# A minibinder against a DUF2274 protein

The target was a DUF2274 domain-containing protein from Pseudomonadota. Its binding site consisted of an exposed β-strand and neighboring helices that presented a largely hydrophobic surface bordered by acidic side chains.

Target sequence: MVKLKLGPIEDDKPVKISVELSAAVHRDLTAYARIHASDTGLTHPMAIERLIGPMLERFMASDRGFRRG

Starting binder, 93 residues: SNKIYRIDVEVPGLDRSPDSLRRLLNRMLARFESPDDAVRRFREMGASPKLIANLAAYLAAGGKKKLSPQSLAKLALEAFIVLGVMEFRRRNQ

Co-folded model of the target and the binder:
């Protein structure tokens, strides 16, 4: 394959995804955030909308295992 | 309360290519016991009727229906949340 210098991507926008949660699910995720804060030494739990993205990112990184091969 | 919460989730590093999103979604959907189980759990979670219809159509097509990258990403995120809540409930029963 020819090694090409790719120009910069048009813009580096964060991907925002809107989801709807039942009250029960919201409560469970809030409870999870409290346990996570306790386990990681945080004074206050992270907001669930800030917690879920990094969790998915980590899942995608581990599920990819390694590149092709 | 019976309120529906809408949240916006930022996913750093998400590959928006349709093939990548479809593979991610299919891997998550494979963790449910059946297509019917996935649909039921999405409904229990409070997913919108439109999202549930998209999921059902996608599963009926064997995970090969062409959906927009945004629709695929939304389905994948919802599946991830549902699976996470299922795991949380199992551990903290």
């Amino acid at each position: 394959m020819v090694k090409l210098k790719l120009g910069p991507i048009e813009d580096d926008k964060p991907v925002k995804i809107s989801v709807e949660l039942s009250a029960a699910v919201h409560r469970d995720l809030t409870a999870y955030a409290r346990i996570h804060a306790s386990d990681t030494g945080l004074t206050h739990p992270m907001a669930i909308e800030r917690l879920i993205g990094p969790m998915l990112e980590r899942f995608m990184a581990s599920d990819r295992g390694f590149r092709r091969g | 309360s019976n309120k529906i919460y809408r949240i916006d989730v930022e996913v750093p590093g998400l590959d928006r290519s349709p093939d990548s999103l479809r593979r991610l979604l299919n891997r998550m959907l494979a963790r449910f016991e059946s297509p019917d189980d996935a649909v039921r759990r999405f409904r229990e979670m409070g997913a919108s009727p439109k999202l549930i219809a998209n999921l059902a159509a996608y599963l009926a097509a064997g995970g090969k229906k062409k959906l927009s990258p945004q629709s695929l990403a939304k389905l994948a995120l919802e599946a991830f949340i549902v699976l996470g809540v299922m795991e949380f409930r199992r551990r903290n029963q």

The binder's first strand paired with the target strand spanning V15 to S22. Its fourth helix lay across that strand and the target's helices, while its first helix met target F59, M60 and D63.

All structures were computed, and every effect described here rests on a model's assessment of the predicted interface rather than on measurement. Each step made substitutions in the working design, meaning the best binder up to that point.

## Step 1: P12K

Binder P12, in the loop after the first strand, rested against target G53 and E57. Lysine here was predicted to boost binding and entered the working design. It touched target P14 and E57 and formed a backbone hydrogen bond to E57, plausibly because replacing proline freed an amide NH. Binder D8 also gained a salt bridge to target K16.

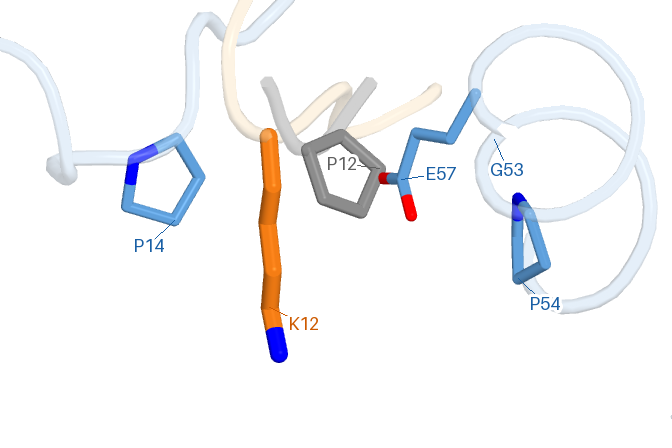
P12K is shown with target P14, G53, P54 and E57, with the old side chain gray, the new one orange and target residues blue. The close-ups each come from a single predicted structure, whose polar contacts are dashed; the text goes by what most predictions agree on, which may be fewer bonds.

## Step 2: I4F, L14G and R27W

In the binder, strand residue I4 touched target E20, loop residue L14 touched target V15 and M60, and first-helix R27 formed a salt bridge with target D63. Together the substitutions were expected to hurt greatly and were discarded.

Phenylalanine kept the contact with target E20, and tryptophan spread over target F59, M60, D63 and F66, but glycine gave up leucine's packing. That loss and a more flexible loop may have contributed, although no substitution was isolated.

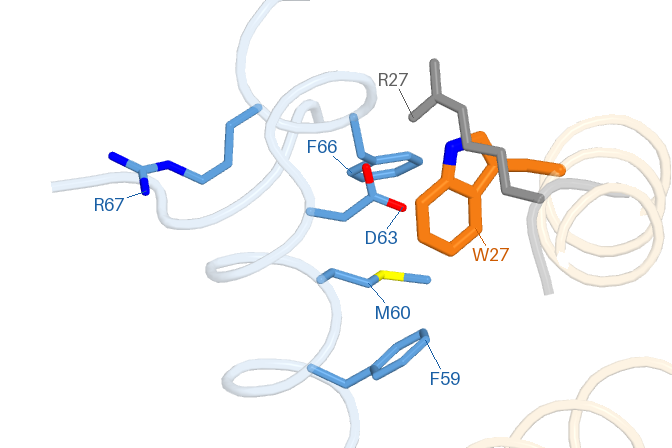
R27W is shown with target F59, M60, D63 and F66.

## Step 3: V11W, S48Y and F80V

Binder strand residue V11 paired with target V15 and touched target L56, while loop residue S48 grazed target E20. On the binder's fourth helix, F80 covered target M55, L56 and F59. The combination was predicted to diminish binding and was not kept.

Tryptophan added contacts with target G53, E57 and M60, and tyrosine hydrogen-bonded to target E20, but the new valine reached only target L56. The additions may not have compensated for the lost aromatic cover.

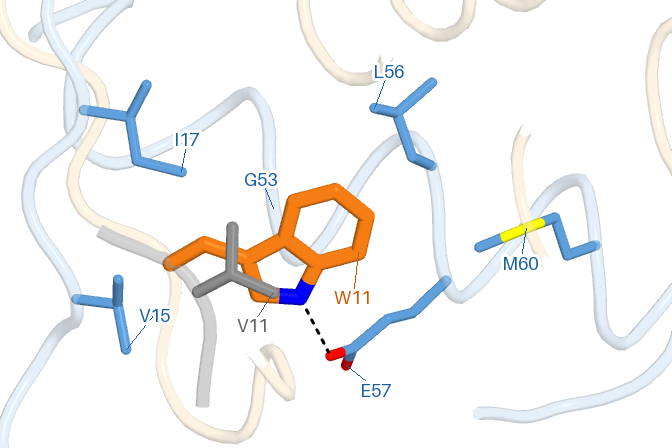
V11W is shown with target V15, G53, L56, E57 and M60.

## Step 4: K12R

Binder K12 lay against target P14 and E57. Arginine left predicted binding about the same, so lysine stayed. The packing and the backbone hydrogen bond to target E57 persisted, suggesting that either long, basic side chain suited this loop.

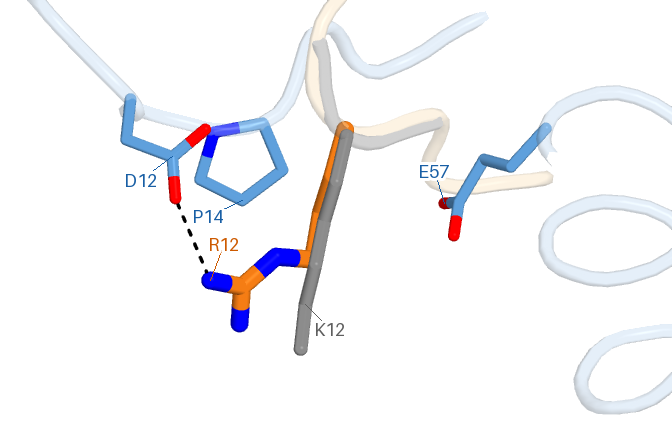
K12R is shown with target D12, P14 and E57.

## Step 5: R27Q

R27, on the binder's first helix, formed an ion pair with target D63. Glutamine was expected to make little difference and was not adopted. It lost that pairing and only brushed target F66, so the salt bridge probably contributed little, as is common where water competes for the charges.

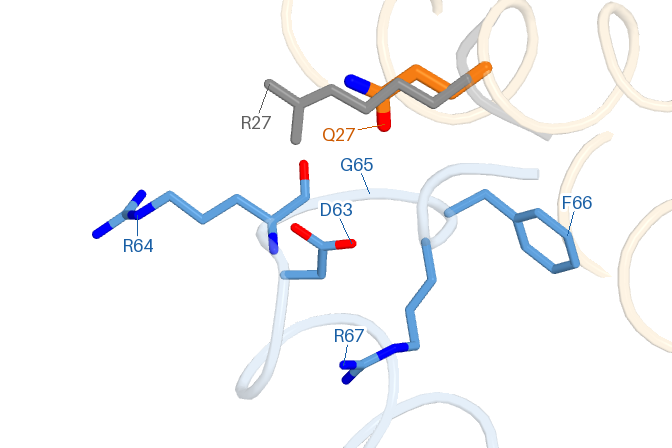
R27Q is shown with target D63, R64, F66 and R67.

## Step 6: K74S

On the binder's fourth helix, K74 leaned on target I17 and hydrogen-bonded to the backbone of target S18. Predicted binding was essentially unchanged with serine, and lysine remained. Serine made neither interaction, which suggested that both were dispensable.

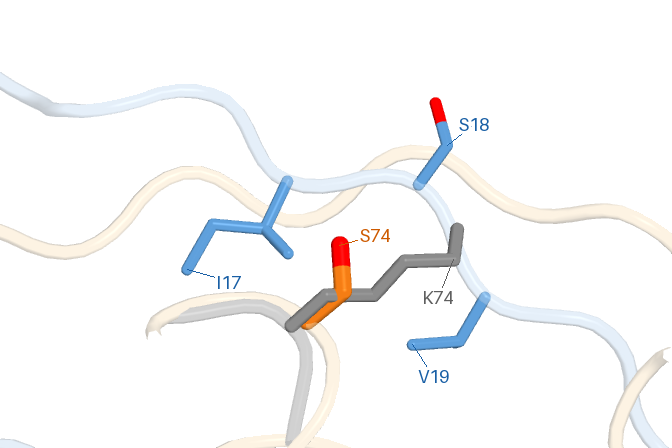
K74S is shown with target I17, S18 and V19.

## Step 7: Y5H, K12Y and I81S

Binder strand residue Y5 paired with target L21 and touched target A23 and H26, while binder K12 met target P14 and E57. Fourth-helix I81 nestled against target L21 and I52. The substitutions were predicted to diminish binding sharply and were dropped.

Histidine and tyrosine preserved their predecessors' contacts, but serine scarcely reached the target, and binder M45 and K74 lost hydrogen bonds to the target strand. A small polar group in a hydrophobic space was a plausible cause, though this step could not separate the three.

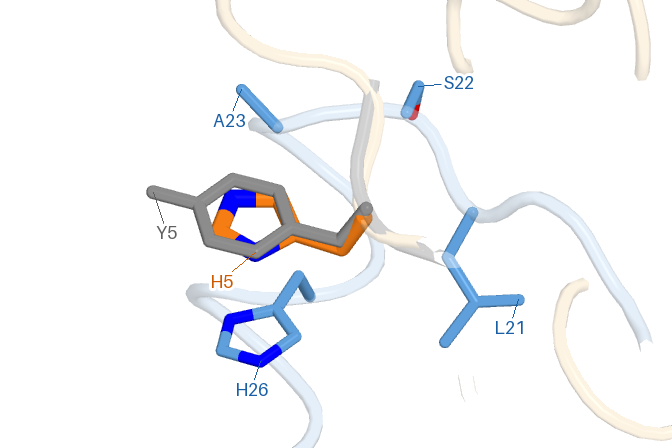
Y5H is shown with target L21, S22, A23 and H26.

## Step 8: V9R

V9, in the binder strand, paired with the backbone of target I17 and set its side chain against target I52. Arginine was expected to hurt severely and was rejected. The binder could no longer be placed reliably, so no new contacts could be assigned. A long, charged side chain probably could not fit valine's nonpolar space.

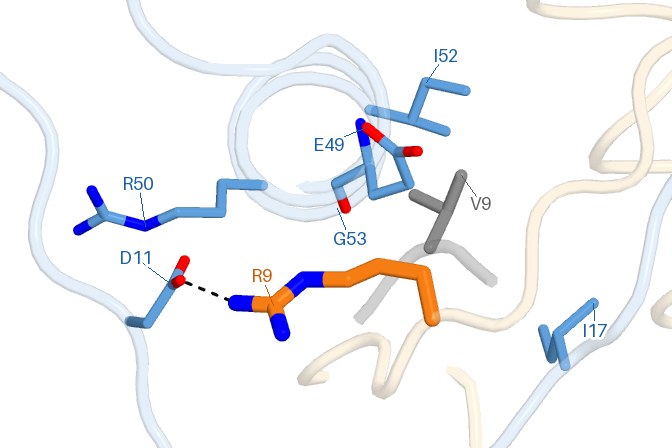
V9R is shown with target I17, E49, I52 and G53.

## Step 9: I81Y

Binder I81 bridged target L21 and I52. Tyrosine was predicted to diminish binding greatly, so isoleucine stayed. The new residue touched target V19, L21 and V25 and hydrogen-bonded to the backbone of target E20, but lost target I52. Binder K74 also lost its hydrogen bond. The site seemed to need a particular shape that a bulky ring could not supply.

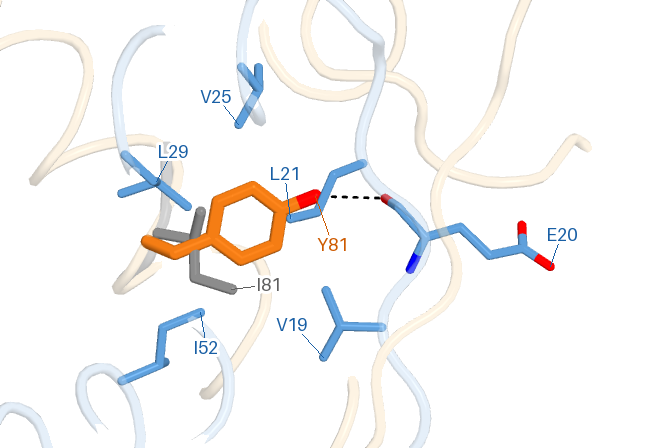
I81Y is shown with target V19, E20, L21, V25 and I52.

## Step 10: D8T, K12R and M28L

Binder strand residue D8 formed a salt bridge with target K16 and a hydrogen bond with target S18. Binder K12 touched target P14 and E57, and first-helix M28 touched target F59. This set was expected to help, and all three substitutions joined the working design.

Threonine kept the bond to target S18 but released target K16, which binder E10 now touched. Arginine and leucine retained the earlier contacts. Since K12R alone had been neutral, threonine's preference for strands or leucine's fit against the aromatic ring may have mattered, but neither was tested separately.

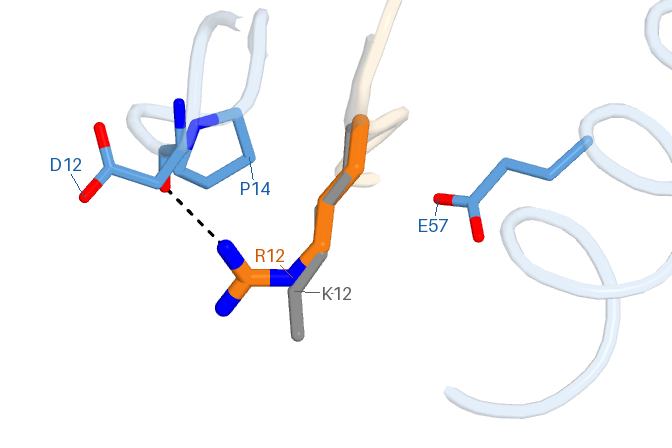
K12R is shown with target D12, P14 and E57.

## Step 11: I7Y, E44K and L77W

Binder strand residue I7 paired with target V19 and contacted target V19, L21 and E49. The binder's second-helix E44 skimmed target S22, and its fourth-helix L77 rested on target I17 and V19. The trio was expected to hurt badly and was set aside.

No reliable model of the complex emerged. Two large aromatics may have crowded the space around target V19, though the charge reversal could not be excluded.

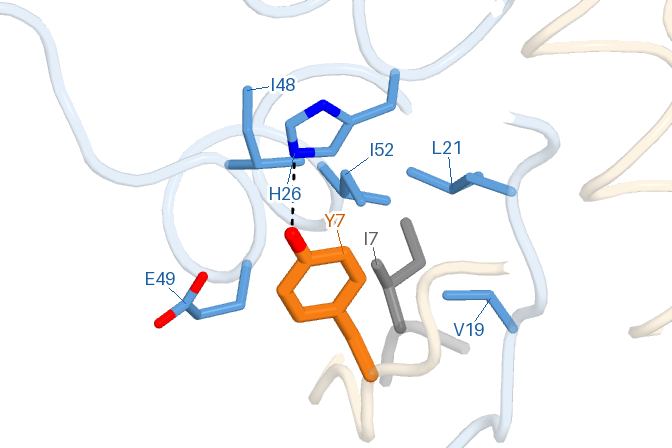
I7Y is shown with target V19, L21, I48 and E49.

## Step 12: S20F

S20, on the binder's first helix, had no consistent contact with the target. Phenylalanine was predicted to leave binding much as it was and was not retained. It reached target M60 and F66, and binder R23, L24 and R27 also met target F66. The contacts did not explain why this extra packing brought no gain.

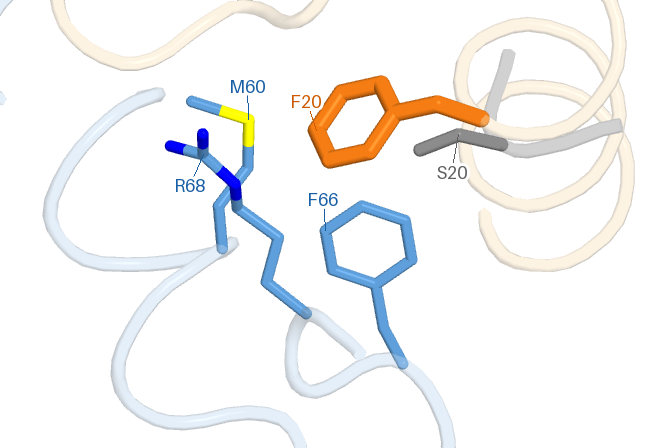
S20F is shown with target M60, F66 and R68.

## Step 13: K74S

In the updated working design, binder K74 still engaged target I17 and the backbone of target S18. Serine was again expected neither to help nor to hurt, and lysine stayed. Both interactions disappeared, while binder R6 and S48 settled against target E20, reinforcing the inference that lysine was optional.

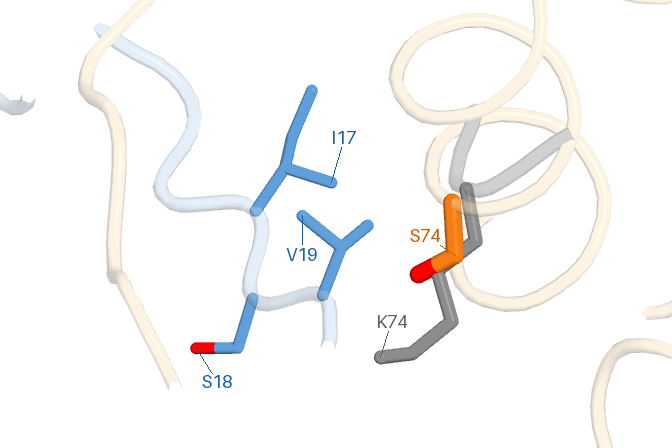
K74S is shown with target I17, S18 and V19.

## Step 14: I81A

Binder I81 remained seated against target L21 and I52. Alanine was predicted to diminish binding steeply and was discarded. Its methyl group hardly reached target L21, V25 and L29, and binder M45 and K74 lost their hydrogen bonds to the target strand. Together with the serine and tyrosine variants, this suggested that isoleucine's close fit also supported the surrounding interface.

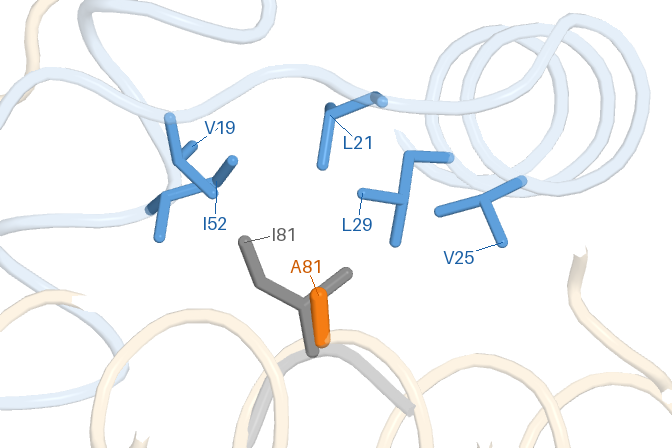
I81A is shown with target L21, V25, L29 and I52.

## Step 15: Y5T, T8Y and R89I

On the binder strand, Y5 touched target A23 and H26, and T8 hydrogen-bonded to target S18. Binder R89, on the fourth helix, formed a salt bridge with target D28. These substitutions were expected to hurt greatly and were not carried forward.

The new threonine kept the backbone pairing but lost target A23. Tyrosine lay on target K16 and S18 without the hydrogen bond, and isoleucine touched target D28 and Y32 without the salt bridge. Binder I7, A73 and F88 each lost some packing, so the penalty may have been cumulative.

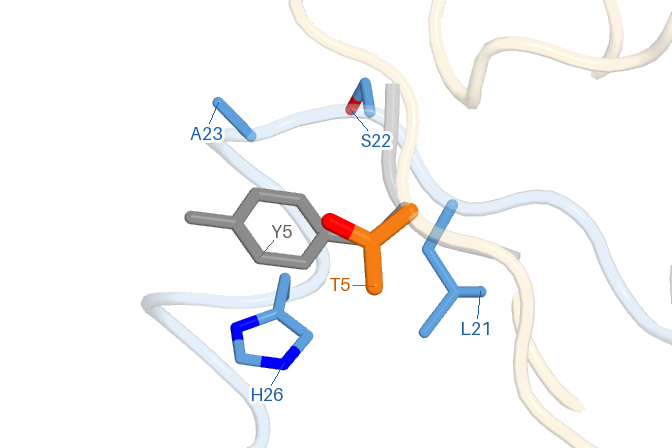
Y5T is shown with target L21, S22, A23 and H26.

## Step 16: R16Q

Binder loop residue R16 lay against target V15. Predicted binding held steady with glutamine, and the working design stood. Glutamine maintained the contact, which apparently needed no positive charge.

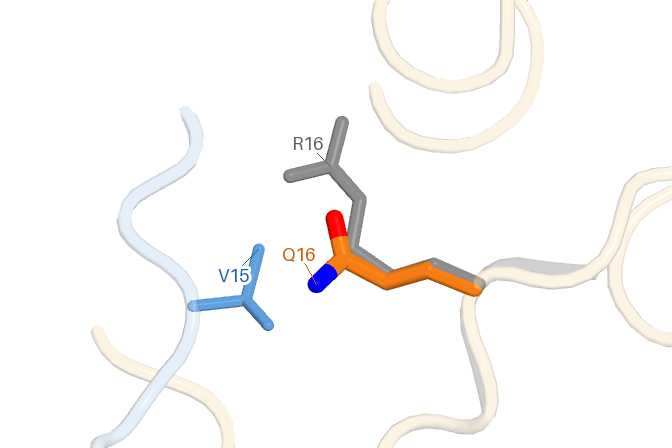
R16Q is shown with target V15.

## Step 17: R6L

Binder strand residue R6 made only glancing contact with target S18, V19 and E20 in the working design. Leucine was expected to have little effect and was not taken up. It stayed similarly peripheral, which probably explained the tolerance, although binder M45 lost its backbone bond to target S22.

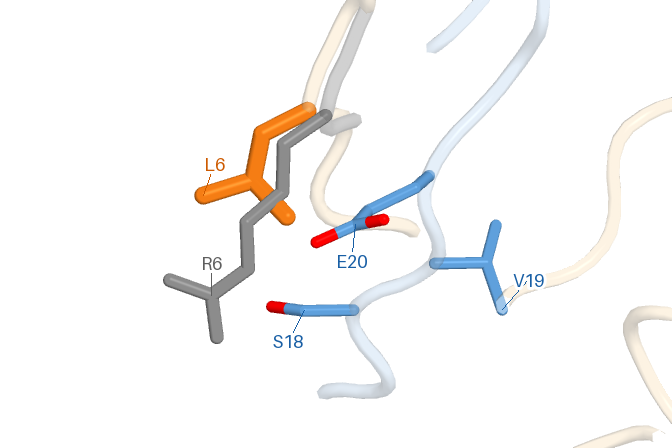
R6L is shown with target S18, V19 and E20.

## Step 18: Y5E

Binder Y5 paired with target L21 and lay against target A23 and H26. Glutamate was predicted to leave binding about level, so tyrosine remained. Contact with target A23 disappeared while the other interactions survived, suggesting that the aromatic ring was not essential.

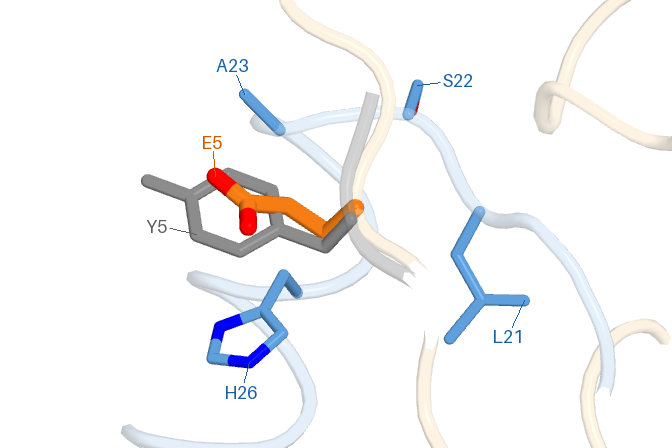
Y5E is shown with target L21, S22, A23 and H26.

## The final design

The best design was the one from step 10. It differed from the start by D8T, P12R and M28L and was predicted to bind far better, with a confidently modelled interface.

Final sequence: SNKIYRITVEVRGLDRSPDSLRRLLNRLLARFESPDDAVRRFREMGASPKLIANLAAYLAAGGKKKLSPQSLAKLALEAFIVLGVMEFRRRNQ

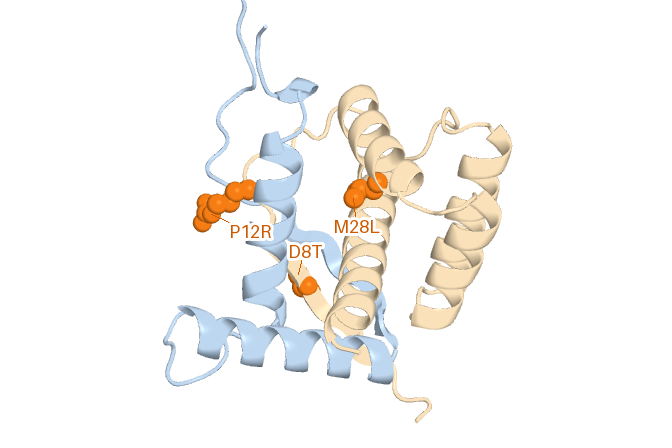
The final complex is shown with the target pale blue, the binder pale orange and side chains that differ from the start as orange spheres.

## What the target wanted from a binder

The predictions favored a binder strand paired along target V15 to L21, backed by closely fitting hydrophobic side chains. The clearest preferences were for branched aliphatic residues at binder V9 and I81, both facing target I52. Binder I7, V11, L14, L77 and F80 extended this nonpolar surface, although they were changed only in combinations. At binder position 12, lysine or arginine was preferred to proline, probably for the backbone bond to target E57. Binder T8 and L28 were favored as part of a set.

The periphery was more permissive. Binder positions 5, 6, 16, 20, 27 and 74 each tolerated a single substitution, and extra contacts there did not ensure stronger predicted binding. The predictions argued against a long, charged residue at binder position 9 and against either a small residue or a bulky ring at 81. More tentatively, they disfavored crowding binder positions 7 and 77 or trimming the side chains at 14 and 80.